The binder covers the face of a β-sheet, and the loops along its edge, in a histidine kinase from Halobacillus. This surface mixes hydrophobic patches with charged and polar side chains. The binder is a nanobody of 118 residues, and both chains are numbered sequentially, without an antibody numbering scheme.

Target: MKETMKTPAGEIIHMYETMLHDLSYDLHERYSHLLTGLLHQLEQEGGSSKSALLLTHIIDDMRSKSNESTPLSLAERGAIPAIKQFSKEIENRFGVTVRLLTERGTFYMDSRILFRMVQQTILLIVEKADTNAIDIHIKEESVSFQFLSPHEQMDVDEKGFLRFIQKRTGMELKIESRSGQWFWIYLKKRGYEGDFHRDR

Starting nanobody: QVQLVEYGGGSVQAGGYLRLSCVASGSDFDINPFGWYRQAPGKERELVASILRFSSTLYADSVKGRFTISRDNAKNTVYLQMNSLKPEDTAVYYCAAFRPEPEIKEYWGQGTQVTVSS

In silico complex, binder last:
């Protein structure tokens, strides 16, 4: 009953508003103090070069934060280029290699939903798994993530992002591990039993 | 039905080397991961090394720096290069292959004997 009023567009707006809120909080708490410092500098120096350097630093920091939230390539070229751009940033910052395998066809939901699902799942794995590589396989109706961990444990909050995505999109979520410290996170279209019987 | 056949076992003196291979046949689905396991007499089977499709690896502490796992995805074949072998490495070595989708299934080979004499 409650879920019948939700749409894919509603899910995108909610996720995007959450990201904007986090960015807005950072701007308010961190960059408000920097802007106040800039005003003080301008009052003391009458518009000196120190004020220009501070402003440049603030602008550069805001640009970096914006790219981490929403790569330009998402709007221009879609989810796959945006995932590749985000993955390069992850490798540079955390030393985690992301390997992406895609199939012919387009993921069945909006590309912004796909990007956010992949982005947030990568961030969860980087935070929790102490892994050096993530294998991602994107199909028309599913996304899977596979990785190895030296510790066997992955504490996934059941009220966290993956459960939020599951509820908002209606996708089936599976999270499994095996004794070789192999981990698997799988998101697929609801009602889809598997495609290997249909590959004939 | 996936079938696994191990090759390359045998006897070697301590300090020697062997290369194992394992060929998966009988299916066109992706295998991810492959693993090598071993079982010594009177002991439980243990993981030796595991490898994902795109070459991410994990090794048991006892073999790090001496063993190297690799795979050829086009041939559905996994390899284990074993250098600086010790008598403690004596075991039956089993290849394992996993199908991750739509449900995880495990496939095991019959094993190949590796004997390291002092």
């Amino acid at each position: 009953m409650k879920e019948t009023m939700k749409t894919p567009a509603g899910e995108i707006i909610h996720m995007y508003e959450t990201m904007l809120h986090d960015l807005s909080y950072d701007l308010h708490e961190r960059y408000s103090h920097l802007l106040t410092g800039l005003l003080h500098q301008l009052e003391q120096e009458g518009g000196s070069s120190k004020s220009a350097l501070l402003l440049t630093h603030i602008i550069d920091d805001m640009r970096s934060k914006s790219n981490e939230s929403t790569p330009l390539s998402l709007a221009e070229r879609g989810a796959i280029p945006a995932i590749k751009q985000f993955s390069k940033e992850i490798e540079n910052r955390f030393g985690v290699t992301v390997r992406l395998l895609t199939e012919r066809g387009t993921f069945y939901m909006d590309s912004r939903i796909l990007f956010r699902m992949v982005q947030q799942t990568i961030l969860l794995i980087v935070e929790k798994a102490d892994t050096n590589a993530i294998d991602i396989h994107i199909k028309e109706e599913s996304v899977s993530f596979q990785f190895l961990s030296p510790h066997e444990q992955m504490d996934v909050d059941e009220k966290g992002f993956l459960r939020f995505i599951q509820k908002r999109t209606g996708m089936e979520l599976k999270i499994e591990s095996r004794s070789g410290q192999w981990f698997w996170i799988y998101l697929k279209k609801r009602g889809y039993e598997g495609d290997f019987h249909r590959d004939r | 039905q996936v079938q696994l056949v191990e090759y390359g076992g045998g006897s070697v003196q301590a300090g020697g080397y062997l290369r194992l291979s394992c060929v998966a046949s009988g299916s066109d689905f992706d295998i991810n991961p492959f693993g090598w396991y071993r079982q010594a007499p009177g002991k439980e089977r243990e993981l030796v090394a595991s490898i994902l499709r795109f070459s991410s690896t994990l090794y048991a502490d006892s073999v790090k720096g001496r063993f190297t796992i690799s795979r050829d995805n086009a041939k559905n074949t996994v390899y284990l290069q074993m250098n600086s072998l010790k008598p403690e490495d004596t075991a039956v070595y089993y290849c394992a292959a996993f199908r991750p989708e739509p449900e995880i299934k495990e496939y095991w080979g019959q094993g190949t004997q590796v004997t390291v004499s002092s």

The nanobody meets the sheet mainly through its binding loops, CDR1, CDR2 and CDR3. Each candidate is made from the best design so far, the current lead, and compared with it; swaps are always in the nanobody. All structures and binding effects here are computed, and only experiments could confirm them.

## Positions 57 and 106

Q: What happens with glycine in place of Thr57 in CDR2 and aspartate in place of Glu106 in CDR3?

A: The pair is predicted to be strongly deleterious. Thr57 only grazes the target's Leu148, while Glu106 forms a salt bridge with its Arg178. The candidate has no reliable binding pose. Aspartate's shorter reach or glycine's flexibility could be responsible.

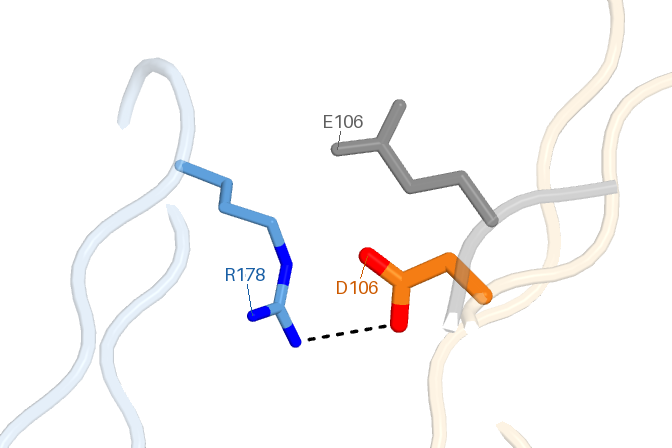
Aspartate in place of Glu106 near Arg178, with the old side chain gray, the new one orange and target residues blue. Only one of the repeated predictions is pictured each time, with dashes for its possible hydrogen bonds; the discussion ignores those that don't recur across predictions.

## Position 100

Q: How does isoleucine fare in place of Pro100 in CDR3?

A: This swap is predicted to be deleterious. Pro100 rests against the target's Gln146 and Trp182, whereas the isoleucine candidate cannot be placed with confidence. Both residues are nonpolar, so the missing property may be proline's ring, which restrains the backbone.

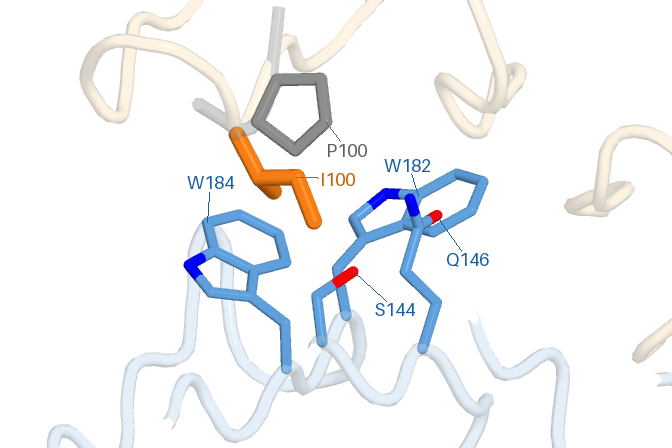
Isoleucine in place of Pro100, with the target's Gln146, Trp182 and Trp184.

## Positions 28 and 56

Q: What about isoleucine in place of Asp28 in CDR1, with glycine in place of Ser56 in CDR2?

A: Together they are predicted to be strongly beneficial, and this candidate becomes the current lead. Position 28 makes no lasting contact either way, and Gly56, like serine, just brushes the target's Asn132, Ala133 and Leu148.

The gains lie elsewhere: the nanobody's Pro33 reaches the target's Leu148, Leu52 meets Ala133, and Thr57 makes a backbone hydrogen bond with Asn132. Glycine may let CDR2 settle closer, but neither swap is tested alone.

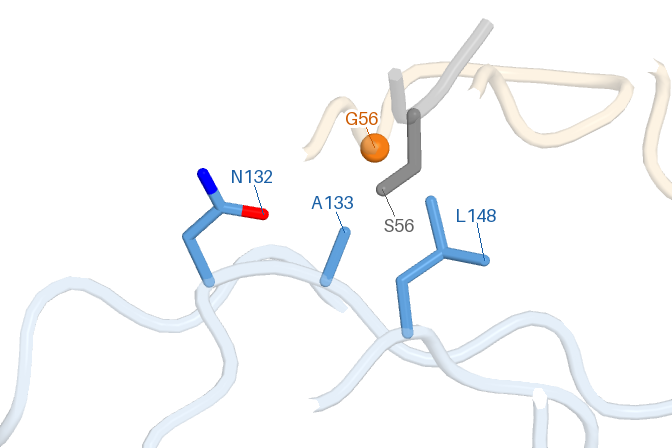
Glycine in place of Ser56, with the target's Asn132, Ala133 and Leu148.

## Positions 50 and 52

Q: In CDR2, what follows from glutamine in place of Ser50 and glycine in place of Leu52?

A: The predicted effect is strongly deleterious. Ser50 touches the target's Leu148, and Leu52 covers its Ala133, Asp135, Phe147 and Leu148. No dependable pose remains after the swaps. Glycine may leave a hollow, and the larger glutamine may crowd Leu148.

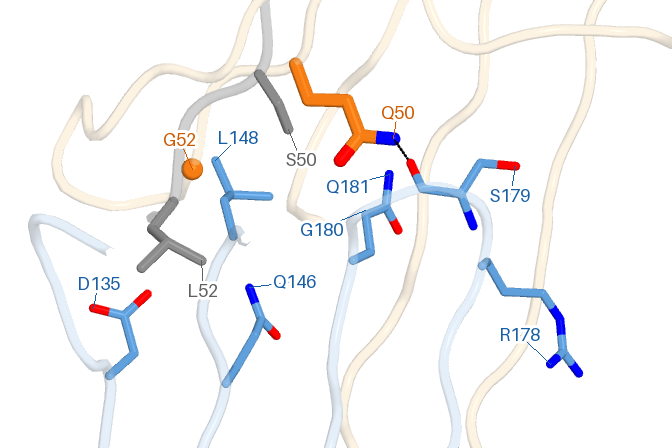
Glutamine in place of Ser50 and glycine in place of Leu52, with target residues including Asp135 and Leu148.

## Position 98

Q: What does isoleucine do in place of Phe98 in CDR3?

A: It is predicted to be beneficial, so Ile98 joins Ile28 and Gly56 in the current lead. Both side chains lie against the target's Arg178 and Trp182. Nearby, the nanobody's Glu106 trades its salt bridge with Arg178 for a hydrogen bond with the target's Ser179, while Pro100 loses contact with Gln146 and Glu101 with Trp184. The smaller side chain may fit better, though these contacts do not clearly explain the gain.

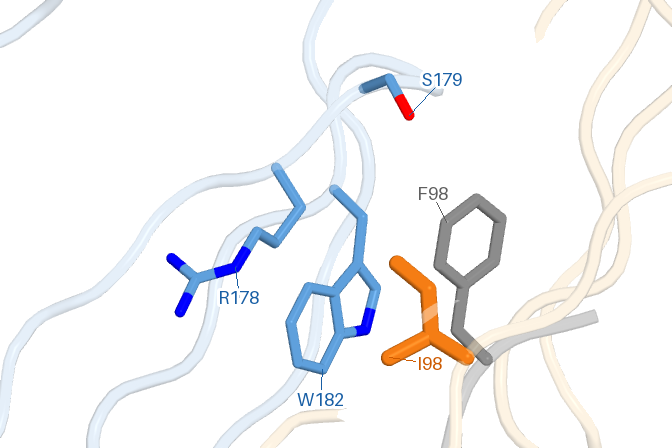
Isoleucine in place of Phe98, with the target's Arg178, Ser179 and Trp182.

## Position 54

Q: And isoleucine in place of Phe54 in CDR2?

A: Here the swap is predicted to be deleterious. Isoleucine keeps phenylalanine's contacts with the target's Arg99 and Asp135, and the nanobody's Glu106 switches from the target's Ser179 back to its salt bridge with Arg178. A flat aromatic ring may suit Arg99 better, since rings can interact favorably with arginine's positive charge.

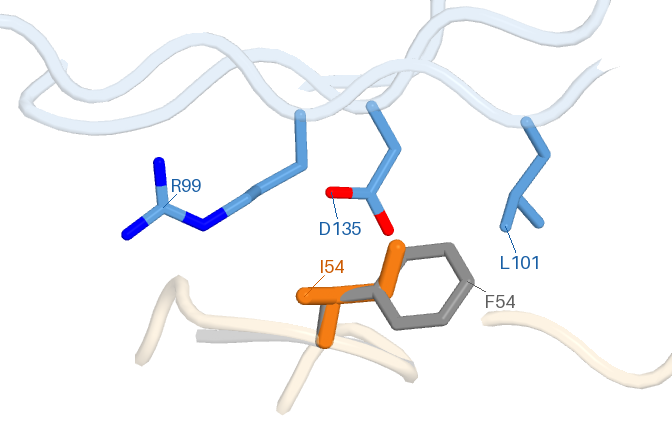
Isoleucine in place of Phe54, with the target's Arg99, Leu101 and Asp135.

## Positions 54 and 102

Q: What comes of leucine in place of Phe54, plus glutamate in place of Pro102 in CDR3?

A: This combination is predicted to be deleterious. Leu54 retains the target's Arg99 and Asp135, adding a backbone hydrogen bond with the latter. Glu102 forms a salt bridge with the target's Lys188, where proline had no steady partner. However, the nanobody's Glu101 leaves the target's Tyr186, and Glu106 again exchanges its Ser179 bond for the Arg178 bridge. Losing the aromatic ring or proline's stiffness may outweigh the new bonds.

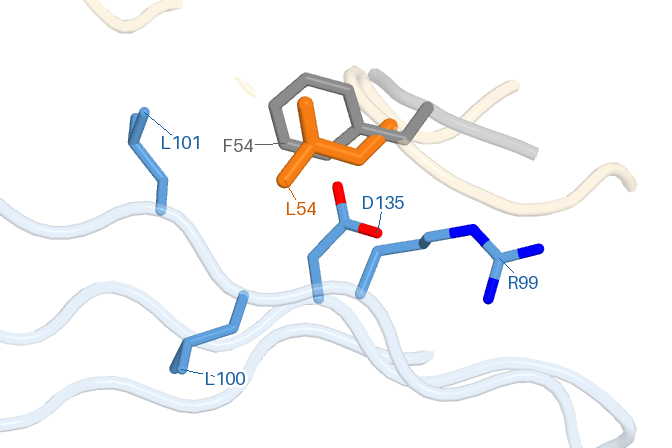
Leucine in place of Phe54, with the target's Arg99, Leu101 and Asp135.

## Position 52

Q: What is the effect of isoleucine in place of Leu52?

A: Strongly deleterious, by prediction. Leu52 fits against the target's Ala133, Asp135 and Leu148, but its isomer yields no trustworthy pose. Isoleucine branches closer to the backbone, which suggests that this spot requires a particular shape as well as hydrophobicity.

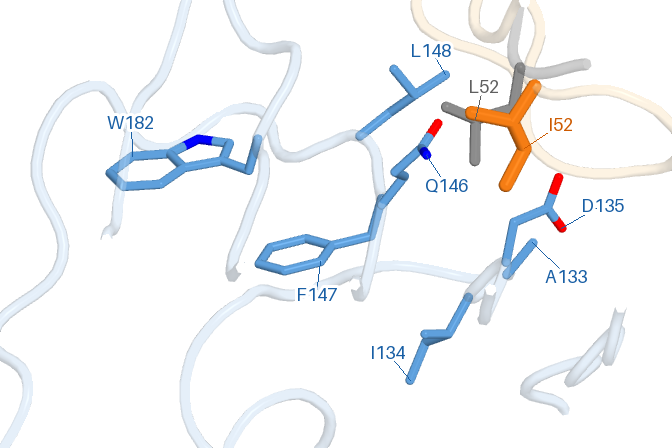
Isoleucine in place of Leu52, with target residues including Ala133, Asp135 and Leu148.

## Positions 54 and 56

Q: How does CDR2 respond to threonine in place of Phe54 and serine in place of Gly56?

A: These swaps are predicted to be strongly deleterious. Phe54 leans on the target's Arg99 and Asp135, and Gly56 skims its Asn132, Ala133 and Leu148; the candidate's placement is uncertain. Small, polar threonine probably covers Arg99 poorly, and restoring serine may undo part of the earlier gain.

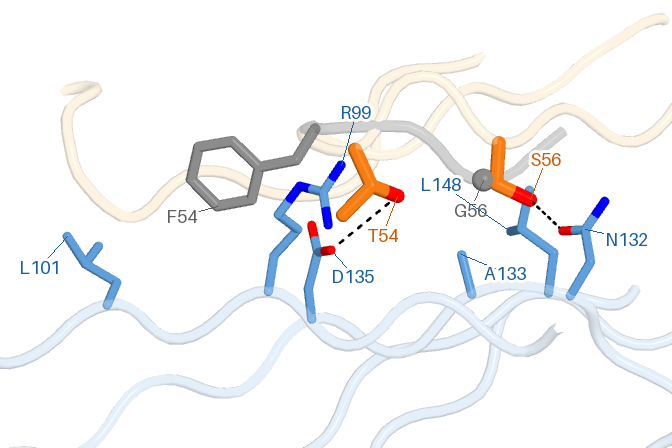
Threonine in place of Phe54 and serine in place of Gly56, with target residues including Arg99, Asn132 and Asp135.

## Position 32

Q: What changes with methionine in place of Asn32 in CDR1?

A: The swap is predicted to be strongly deleterious. Asn32 hydrogen-bonds with the target's Asp135 and Gln146, whereas methionine finds no stable partner. The nanobody's framework residues Tyr37 and Leu47 also lose the target's Gly180. Its Pro33 gains contact with the target's Trp184, and Ser50 with Trp182, but these apparently cannot replace the amide's bonds.

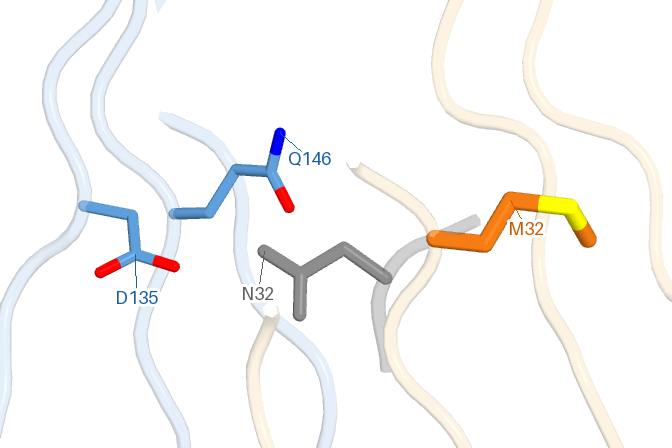
Methionine in place of Asn32, with the target's Asp135 and Gln146.

## Position 98 again

Q: How does tyrosine compare in place of Ile98?

A: Tyrosine is predicted to be strongly deleterious. It keeps the target's Arg178 but loses Trp182, and the nanobody's Tyr37 and Glu106 lose contacts with the target's Ser179. Isoleucine, phenylalanine and tyrosine rank in that order, suggesting limited room. Since phenylalanine does reach Trp182, the added hydroxyl may be especially hard to accommodate.

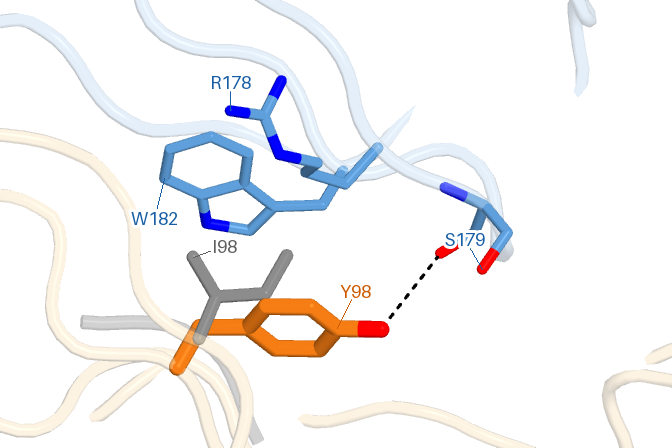
Tyrosine in place of Ile98, with the target's Arg178, Ser179 and Trp182.

## Positions 56 and 58

Q: What results from lysine in place of Gly56 and valine in place of Leu58, both in CDR2?

A: A strongly deleterious effect is predicted. Leu58 spans the target's Leu148, Ser149, Pro150 and Gln181, while Gly56 sits lightly beside its Asn132 and Ala133. The candidate adopts no convincing pose. Valine may be too short, or lysine may disturb the turn.

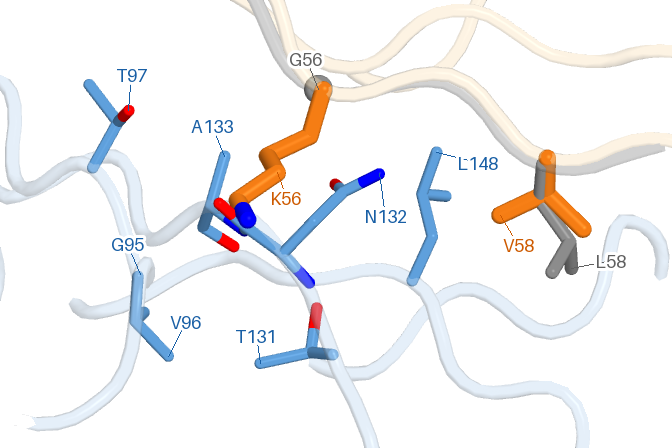
Lysine in place of Gly56 and valine in place of Leu58, laid onto the current lead's pose near the target's Asn132, Ala133 and Leu148.

## Positions 55 and 106

Q: Consider phenylalanine in place of Ser55 in CDR2 and leucine in place of Glu106. What happens?

A: The two are predicted to be strongly deleterious. Phe55 presses against the target's Thr97 and Arg99, which serine hardly reaches. Leu106 still touches the target's Arg178 but cannot keep the hydrogen bond with Ser179. The nanobody shifts: its Asn32 loses packing with the target's Gln146, Pro33 leaves Trp182, and Tyr37 loses its bond to Gly180. Either swap could drive this movement.

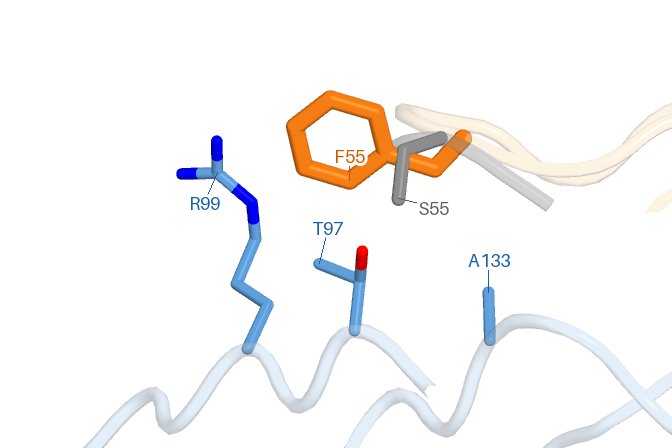
Phenylalanine in place of Ser55, with the target's Thr97, Arg99 and Ala133.

## Positions 56 and 58 again

Q: What about tyrosine in place of Gly56 with alanine in place of Leu58?

A: Again the prediction is strongly deleterious, with no well-defined pose. Alanine probably cannot reproduce leucine's coverage of the target's Leu148, Ser149, Pro150 and Gln181, and tyrosine adds bulk near its Asn132 and Ala133. Their separate costs are unknown.

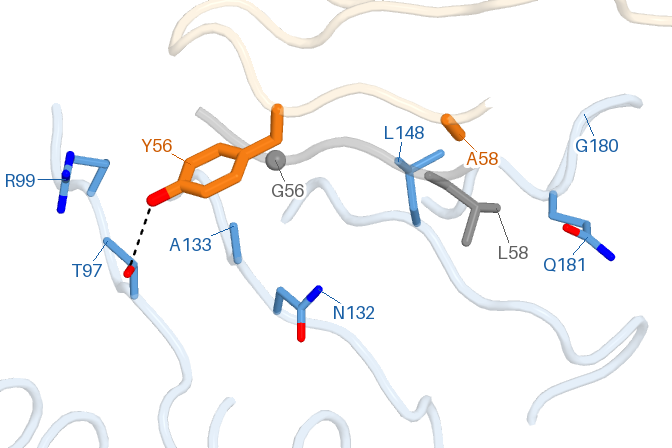
Tyrosine in place of Gly56 and alanine in place of Leu58, with target residues including Asn132, Leu148 and Gln181.

## Positions 52 and 53

Q: How do alanine in place of Leu52 and valine in place of Arg53 fare in CDR2?

A: They are predicted to be strongly deleterious. Leu52 nestles against the target's Ala133, Asp135 and Leu148, and Arg53 makes a backbone hydrogen bond with Asp135. The candidate's pose is unresolved. Valine could in principle keep a backbone bond, so the shrunken side chain at 52 is a plausible but unproven cause.

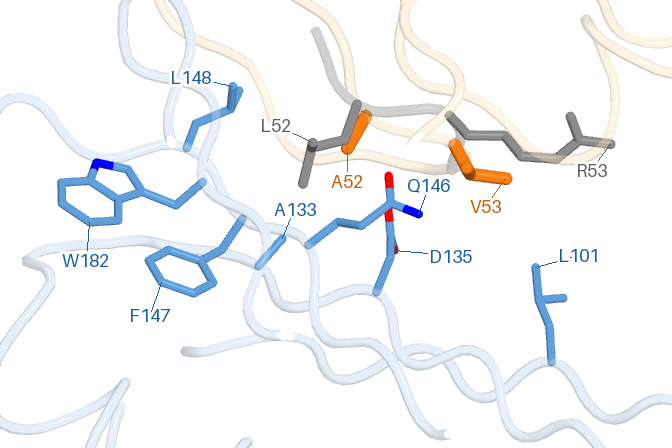
Alanine in place of Leu52 and valine in place of Arg53, with target residues including Ala133, Asp135 and Leu148.

## Positions 32 and 58

Q: What follows from aspartate in place of Asn32 and proline in place of Leu58?

A: This pairing is predicted to be strongly deleterious and gives no credible pose. Aspartate removes the amide that bonds with the target's Asp135 and Gln146. Proline may distort the backbone where leucine covers the target's Leu148 through Pro150. Either could suffice.

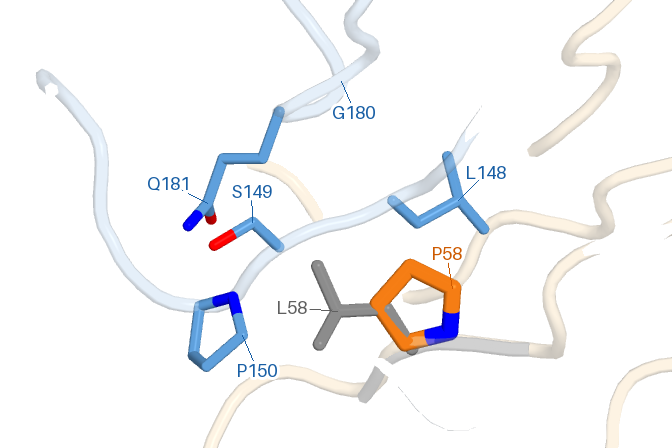
Proline in place of Leu58, laid onto the current lead's pose near the target's Leu148, Pro150 and Gln181.

## Positions 32 and 101

Q: What happens with aspartate in place of both Asn32 and CDR3's Glu101?

A: The outcome is predicted to be strongly deleterious. Asp32 loses asparagine's hydrogen bonds and puts a negative charge near the target's Asp135. Asp101 preserves the salt bridge with the target's Lys139 but no longer touches Tyr186. The nanobody's Phe54 gains the target's Leu101, while Leu52 loses Ala133 and Glu106 its bond with Ser179. Repulsion is a likely contributor, though the shorter side chain at 101 may also matter.

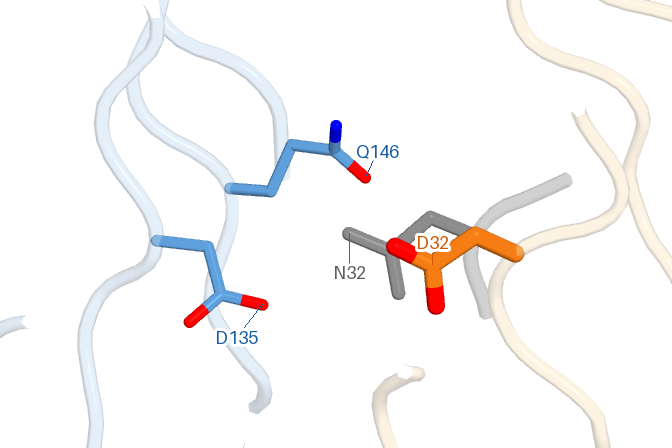
Aspartate in place of Asn32, with the target's Asp135 and Gln146.

## What this target wants

The best design carries isoleucine in place of Asp28, glycine in place of Ser56 and isoleucine in place of Phe98. Its interface is modelled with confidence, and the swaps together are predicted to be strongly beneficial relative to the start.

Final nanobody: QVQLVEYGGGSVQAGGYLRLSCVASGSIFDINPFGWYRQAPGKERELVASILRFSGTLYADSVKGRFTISRDNAKNTVYLQMNSLKPEDTAVYYCAAIRPEPEIKEYWGQGTQVTVSS

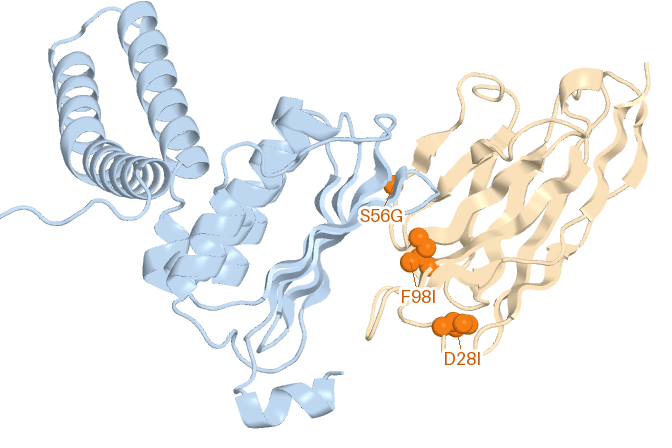
The final complex, with the target pale blue, the nanobody pale orange and the side chains that differ from the start as orange spheres.

Around the target's Asp135, the predictions favor a neutral amide at nanobody position 32, leucine specifically at 52, and an aromatic ring at 54 facing the target's Arg99. Glycine at 56 and leucine at 58, beside the target's Leu148, also appear favored, although that evidence comes from paired swaps, as does the case for isoleucine at 28.

Around the target's Arg178 and Trp182, the predictions favor a compact hydrophobic side chain at 98 and proline at 100. The best design keeps glutamates at 101 and 106, reaching the target's Lys139 and Ser179. Its Pro33, Tyr37, Leu47 and Ile104 also support the interface but are never varied.

The predictions argue against negative charge near the target's Asp135, tyrosine at nanobody position 98, and shortening or reshaping the hydrophobic side chains of CDR2. They also discourage chasing extra contacts alone, since a candidate can gain a salt bridge and still fare worse.